Minibinder design against the Arundinibacter roseus DUF2147 domain-containing protein

Target sequence: MKCLWSMLLLLATVTASAQTTSNDITGKWMAEDGSARFEIYKSGNEYRGKITWLKNPKGSKATDQRNPDKSLRNRPILGLEILTGLKYHPSENTWNGGRLYSPENGVYADASVTRVDINTIKIQGRKYGVAKTKTWKRYED

Starting binder: DDLLDFFLGASDNGFNVYVYTSDGRLIARVYFKVDPDDVPVDFEDVDEEEYSEEEERAILMSMIRKLSRETGYSISEVIDVFKRNGYELDNLQ

In silico complex, binder last:
């Protein structure tokens, strides 16, 4: 009697809106202490992030002097891609499996990102049982 | 002198720790090689990039002991430097 109508409702619910959560870390971000600004973007099947601004007045002159690779030490820090390889995991609502580089420390670490809310993310770098987490806030120009 | 931070620089088979004073002077660079023979091997299924909690704890303790020897600071002082600089040390509560 009304069975056909119920089957049509089931077909209409196939289009879950899970995609909105996978893109909510892209955009413009600032370190909570105001020391630097970043941009996170999707590139191919992964998320990447780069330094777009540095508070230090000598930021345009800053080079990657602490890098363990001597051949990279003269590269500028501004514009440096510090997050690579992040992939979204819907079951955990995290972006992980990536790499984080800290030019401040000269350290490469495993990266993960958790969204606290639309304007707040936490970035964790982890290696050999040592972790450090930073908070970034979304900002407007 | 005032020890500011320990910085980790990763490589394929190990890592470096860079030790700085509070005024930004590099005073030590300590290399650690991860030796598979020093880590318990009860696992059979492995990505070489994934270590068990027990393996990571062993690597962390080896790092802390070597830093203690190289800097002259006690183990508790090395741990305190990490914690003061916002590092979280797994399994070393």
């Amino acid at each position: 009697m009304k069975c056909l109508w119920s089957m049509l409702l089931l077909l209409a619910t196939v289009t879950a809106s899970a995609q909105t959560t996978s893109n909510d870390i892209t955009g413009k971000w600032m370190a909570e202490d105001g020391s630097a600004r970043f941009e996170i973007y999707k590139s191919g099947n992964e998320y990447r992030g780069k330094i777009t601004w540095l508070k230090n007045p000598k930021g345009s002159k800053a080079t990657d002097q602490r890098n363990p690779d001597k051949s990279l030490r003269n590269r500028p820090i501004l514009g440096l891609e510090i997050l690579t390889g992040l992939k979204y995991h819907p079951s955990e609502n995290t972006w992980n499996g990536g790499r984080l580089y800290s030019p401040e420390n000269g350290v490469y670490a495993d990266a993960s990102v958790t969204r606290v809310d639309i304007n707040t993310i936490k970035i964790q770098g982890r290696k050999y049982g040592v972790a450090k987490t930073k908070t970034w806030k979304r900002y407007e120009d | 002198d005032d020890l500011l931070d320990f910085f980790l620089g990763a490589s394929d088979n190990g890592f470096n720790v860079y030790v700085y004073t509070s005024d930004g002077r590099l005073i030590a660079r300590v290399y650690f090689k991860v030796d598979p023979d020093d880590v318990p091997v009860d696992f059979e299924d492995v990505d070489e990039e994934e270590y068990s909690e027990e393996e990571e704890r062993a690597i962390l303790m080896s790092m802390i002991r070597k830093l203690s020897r190289e800097t002259g600071y006690s183990i508790s002082e090395v741990i305190d430097v990490f914690k003061r600089n916002g590092y979280e040390l797994d399994n070393l509560q």

All structures and binding outcomes here come from computation, not experiment.

Step 1 is Leu8Phe+Gly86Asp+Glu88Phe. Binder Leu8 grazes target Asn105 to Val107, Gly86 grazes target Ala131 and Lys132, and Glu88 pairs backbones with Ala131. The mutations seem to diminish predicted affinity. No reliable pose emerges, so the cause is unclear.

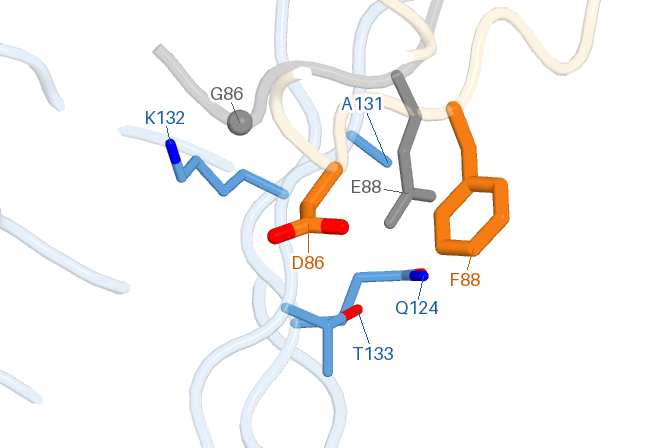
Glu88Phe and Gly86Asp near target Ala131 and Lys132, with old side chains gray, new ones orange and target residues blue. In every panel, a dashed line is a polar contact in that particular model; only those that persist from model to model count as bonds in the text.

Step 2 is Asp5Val+Phe7Gln+Leu89Phe. Asp5 has no lasting contact, Phe7 rests on target Arg66 and Asn105, and Leu89 on target Val130. This set is expected to lower affinity. The placement becomes uncertain, perhaps because two packing side chains change at once.

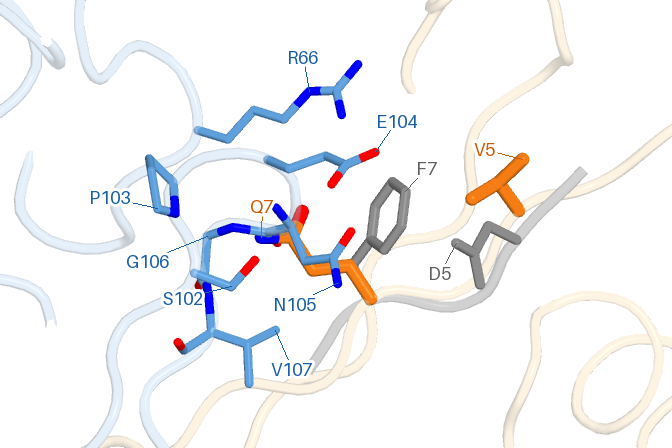
Phe7Gln and Asp5Val near target Arg66 and Asn105.

Step 3 is Gly9Val+Asn85Pro. Gly9, in strand 1, brushes target Gly106 and Val107, while Asn85, in helix 2, makes a backbone hydrogen bond to target Lys132. Under this variant, the modelled interaction is disfavoured. The pose is unresolved; proline may distort the helix, or valine may crowd the strand.

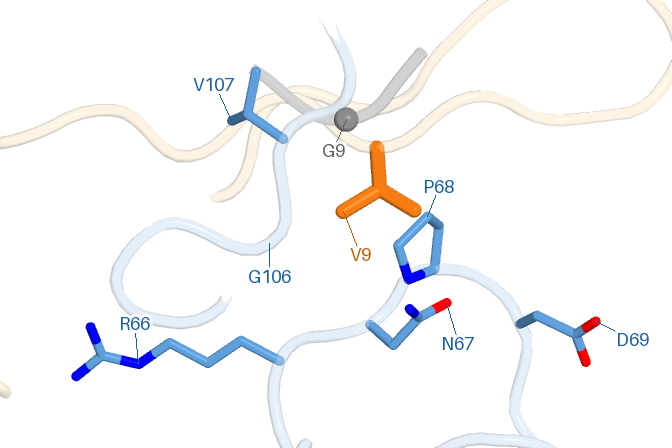
Gly9Val near target Gly106 and Val107.

Step 4 is Phe15Leu+Asn91Gly. Phe15, in strand 2, lies against target Tyr128, and loop residue Asn91 has no steady partner. The pair renders the binder more potent in prediction and is carried forward. Leu15 keeps Tyr128, Leu8 gains a backbone hydrogen bond to target Asn105, and Ala10 meets target Val107. The smaller leucine may let strand 1 settle closer, though Gly91 could contribute.

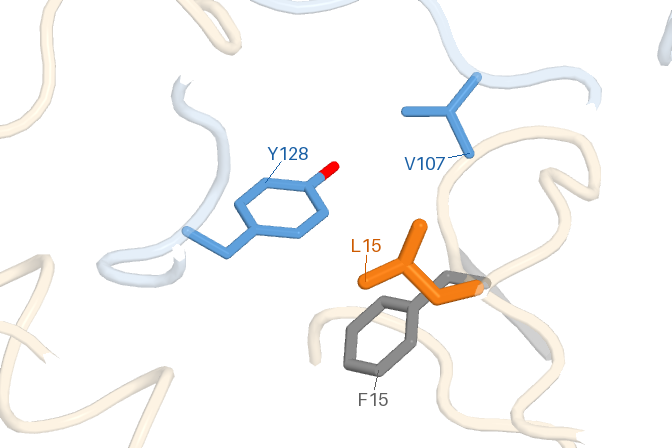
Phe15Leu beside target Val107 and Tyr128.

Step 5 is Leu15Tyr+Glu49Tyr+Leu89Arg. Leu15 contacts target Tyr128, Glu49 forms a salt bridge with target Arg99, and Leu89 contacts target Val130. Introducing these sharply decreases computed affinity relative to the best design so far. No dependable pose remains. Losing the salt bridge, or placing a charge against valine, could be responsible.

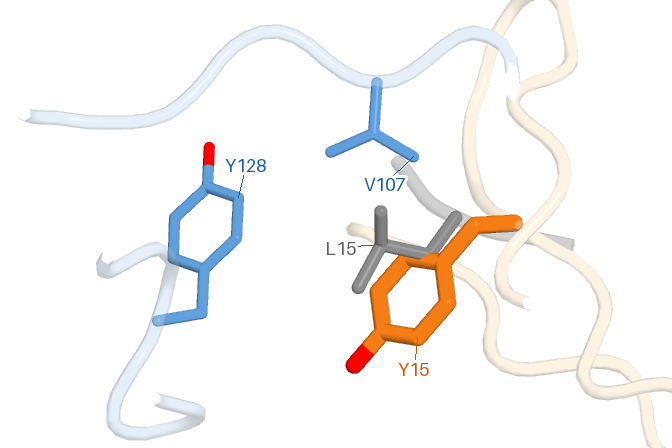
Leu15Tyr beside target Val107 and Tyr128.

Step 6 is Phe7Tyr+Glu88Leu. Phe7 now rests on target Glu104 and Asn105. Glu88, in strand 4, hydrogen-bonds to target Gln124 and Thr133 besides pairing with Ala131. Once these mutations are made, the predicted interaction is undermined. The pose is uncertain, plausibly because leucine's side chain cannot hydrogen-bond.

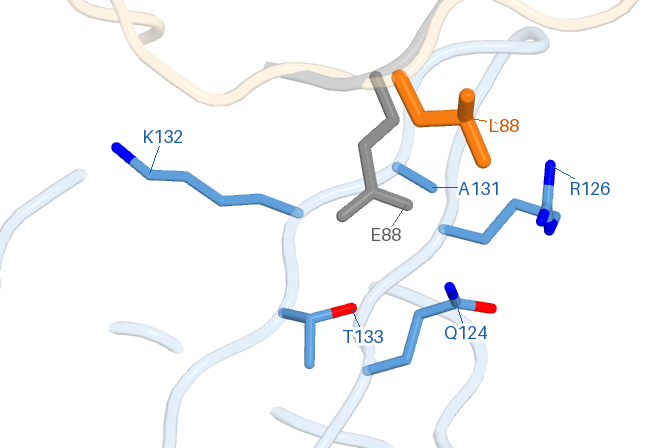
Glu88Leu near target Gln124, Ala131 and Thr133.

Step 7 is Leu15Glu+Glu88Ile, replacing the same partners of target Tyr128 and of target Gln124, Ala131 and Thr133. The pair seems to diminish modelled affinity. Again the binder cannot be placed reliably. A charge enters a nonpolar contact and a hydrocarbon enters a polar one, and either may hurt.

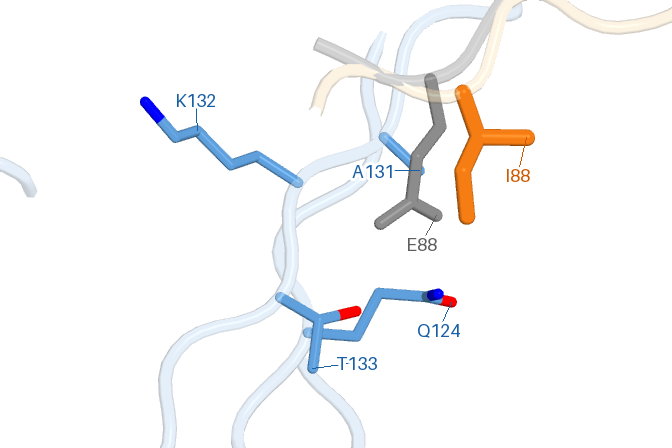
Glu88Ile near target Gln124, Ala131 and Thr133.

Step 8 is Val39Leu+Glu56Asn. Loop residue Val39 has no stable target contact, and Glu56, in helix 1, skims target Tyr128 and Gly129. These mutations are expected to raise affinity and are kept. Both positions contact the target much as before, while Ala10 shifts from target Val107 to Gly106. The contacts offer little explanation.

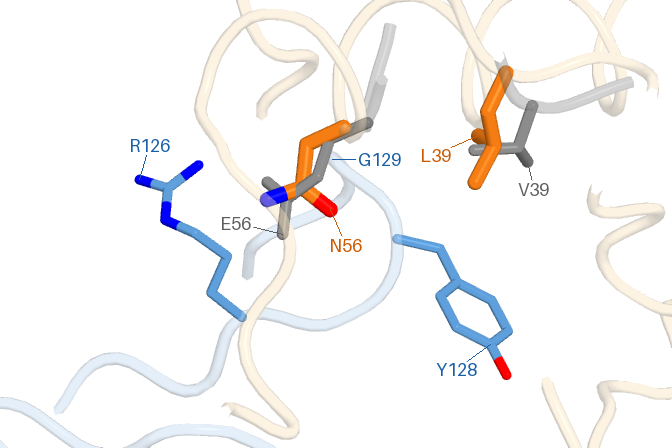
Glu56Asn and Val39Leu, with target Arg126, Tyr128 and Gly129.

Step 9 is Val34Ser+Glu88Gln. Val34 leans on target Tyr128 from a loop, and Glu88 still bonds to target Gln124 and Thr133. Under this variant, the predicted interaction is strongly disfavoured. Ser34 loses Tyr128, and Gln88 retains only the Ala131 contacts. Leu8 and Ala10 also release target Asn105, and Ala10 leaves Gly106. Both valine's nonpolar surface and glutamate's carboxylate may matter.

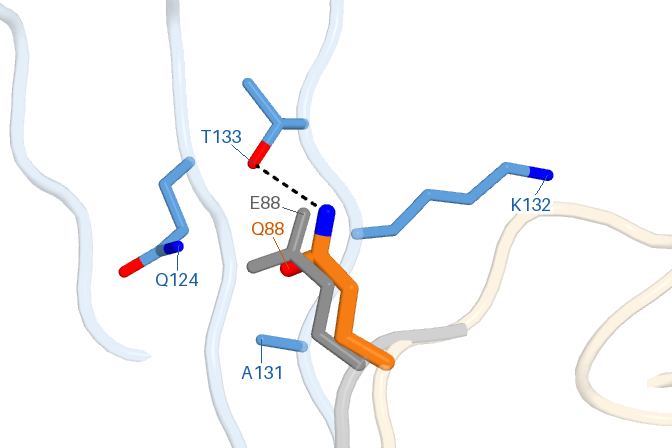
Glu88Gln near target Gln124, Ala131 and Thr133.

Step 10 is Leu60Val+Leu89Glu. Leu60, in helix 1, covers target Gly129, and Leu89 covers target Val130. The pair renders the binder far less potent in the model. No trustworthy pose is found. Valine may be too short to reach, and glutamate is a poor match for a nonpolar neighbour.

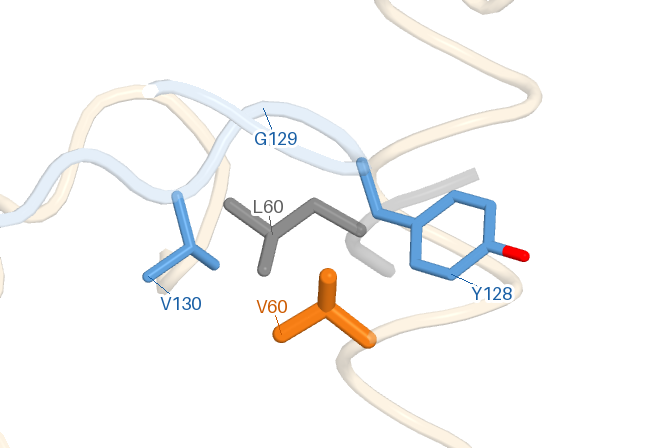
Leu60Val near target Gly129 and Val130.

Step 11 is Leu15Val+Asn85Tyr. Leu15 sits against target Lys127 and Tyr128, and Asn85 has its backbone bond to target Lys132. Introducing these decreases predicted affinity. Those contacts survive and Phe82 reaches target Val130, but Tyr51 leaves target Tyr128. Looser packing around that ring may be the cost.

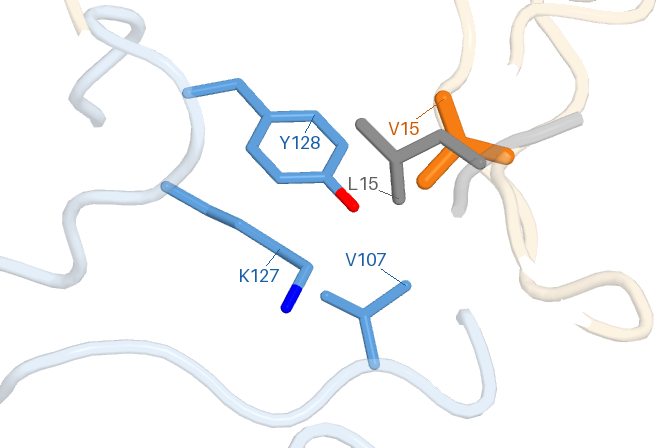
Leu15Val beside target Val107, Lys127 and Tyr128.

Step 12 is Ala10Pro+Ser11Gln+Glu50Lys, all in loops. Ala10 touches target Pro68 and Gly106 and pairs backbones with Asn105; the other two have no regular partner. Once these are made, the computed interaction is strengthened, and this becomes the best design so far. Pro10 keeps the packing but gives up the hydrogen bond. Gly14 gains a backbone bond to target Tyr128, and Phe82 meets target Val130. Proline may stiffen the loop usefully, though its effect is not isolated.

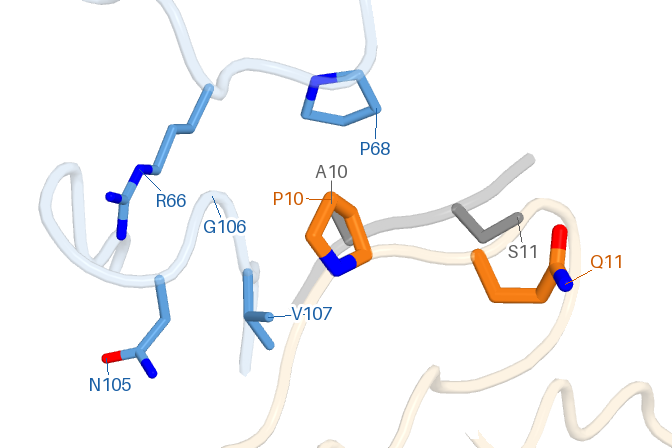
Ala10Pro and Ser11Gln near target Pro68, Asn105 and Gly106.

Step 13 is Asp12Pro+Asp42Gly+Asp45Phe, replacing three loop aspartates without persistent target contacts. The set seems to diminish predicted affinity greatly. The binder adopts a different pose, with Phe45 against target Val107, Lys127, Tyr128 and Val130. The new aromatic side chain may compete for the patch that the original interface uses.

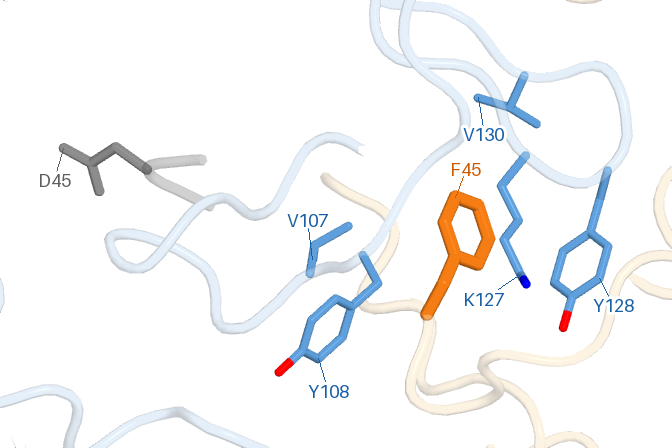
Asp45Phe with target Val107, Lys127, Tyr128 and Val130.

Step 14 is Gly9Ile+Asn13Asp. Gly9 lightly touches target Asn105 and Val107, and Asn13 grazes target Tyr128. The pair is expected to lower affinity substantially. Ile9 packs against Asn105 and Pro10 reaches Val107, but Asp13 drifts off, Leu15 loses Val107, and the backbone bonds from Leu8 and Gly14 disappear. Bulk at position 9 may prop the surfaces apart.

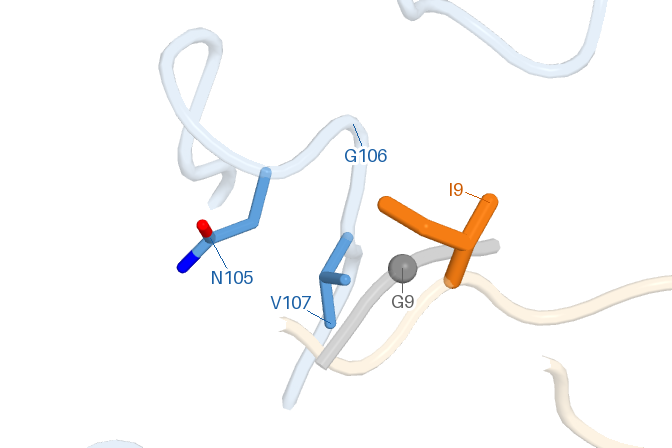
Gly9Ile beside target Asn105, Gly106 and Val107.

Step 15 is Asp12Pro+Phe32Leu. Neither loop residue Asp12 nor Phe32, in strand 3, holds a target contact. Under this variant, the modelled interaction is heavily disfavoured. The replacements make none either, yet the same Leu8, Gly14 and Leu15 contacts are lost. This suggests an indirect change in the binder's shape.

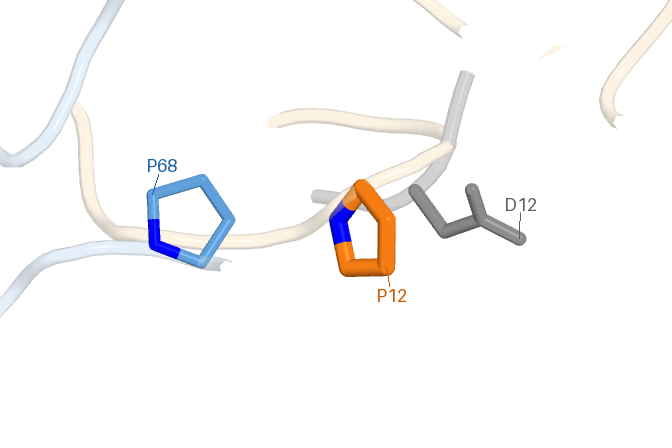
Asp12Pro with target Pro68.

Step 16 is Asp12Pro+Met63Leu. Asp12 again has no steady partner, and Met63, in helix 1, just reaches target Val130. The pair leaves predicted potency about the same and is not adopted. Leu63 also brushes Val130, while Leu15 loses target Lys127. Pro12 appears tolerable here, which points to Phe32Leu and the changes at 42 and 45 as likelier causes of the earlier losses.

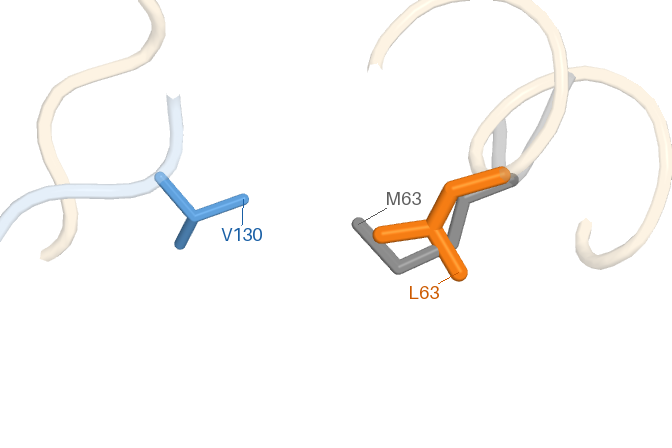
Met63Leu beside target Val130.

The best design overall comes from step 12 and carries Ala10Pro+Ser11Gln+Phe15Leu+Val39Leu+Glu50Lys+Glu56Asn+Asn91Gly. Its interface is confidently modelled, and it is predicted to bind far better than the start.

Final binder: DDLLDFFLGPQDNGLNVYVYTSDGRLIARVYFKVDPDDLPVDFEDVDEEKYSEEENRAILMSMIRKLSRETGYSISEVIDVFKRNGYELDGLQ

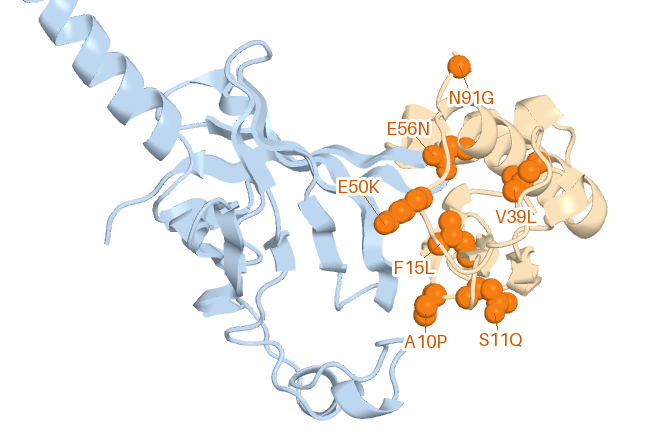
The final complex, target pale blue and binder pale orange, with side chains that differ from the start as orange spheres.

The predictions favour a largely nonpolar cover over target Tyr128 to Val130. Binder Leu15, Val34, Tyr51, Asn56 and Ile59 surround Tyr128, Leu60 covers Gly129, and Phe82, Tyr87 and Leu89 meet Val130. Leucine fares best of the residues tried at 15 and 89.

Around this patch, the models favour backbone hydrogen bonds: binder Leu8 to target Asn105, Gly14 to Tyr128, Asn85 to Lys132, Glu88 to Ala131 and Asp90 to Gly129. Acidic side chains suit the polar rim, where binder Glu49 meets target Arg99 and Lys127, Asp90 meets Arg126, and Glu88 meets Gln124. Binder Phe7 and Pro10 add packing on target Glu104 to Gly106 and Pro68.

The predictions argue against branched side chains at binder position 9, charges at 15 or 89, replacing Glu88, shrinking Phe32, Val34 or Leu60, and an aromatic at 45. Every mutation was tested in combination, so these preferences remain inferences.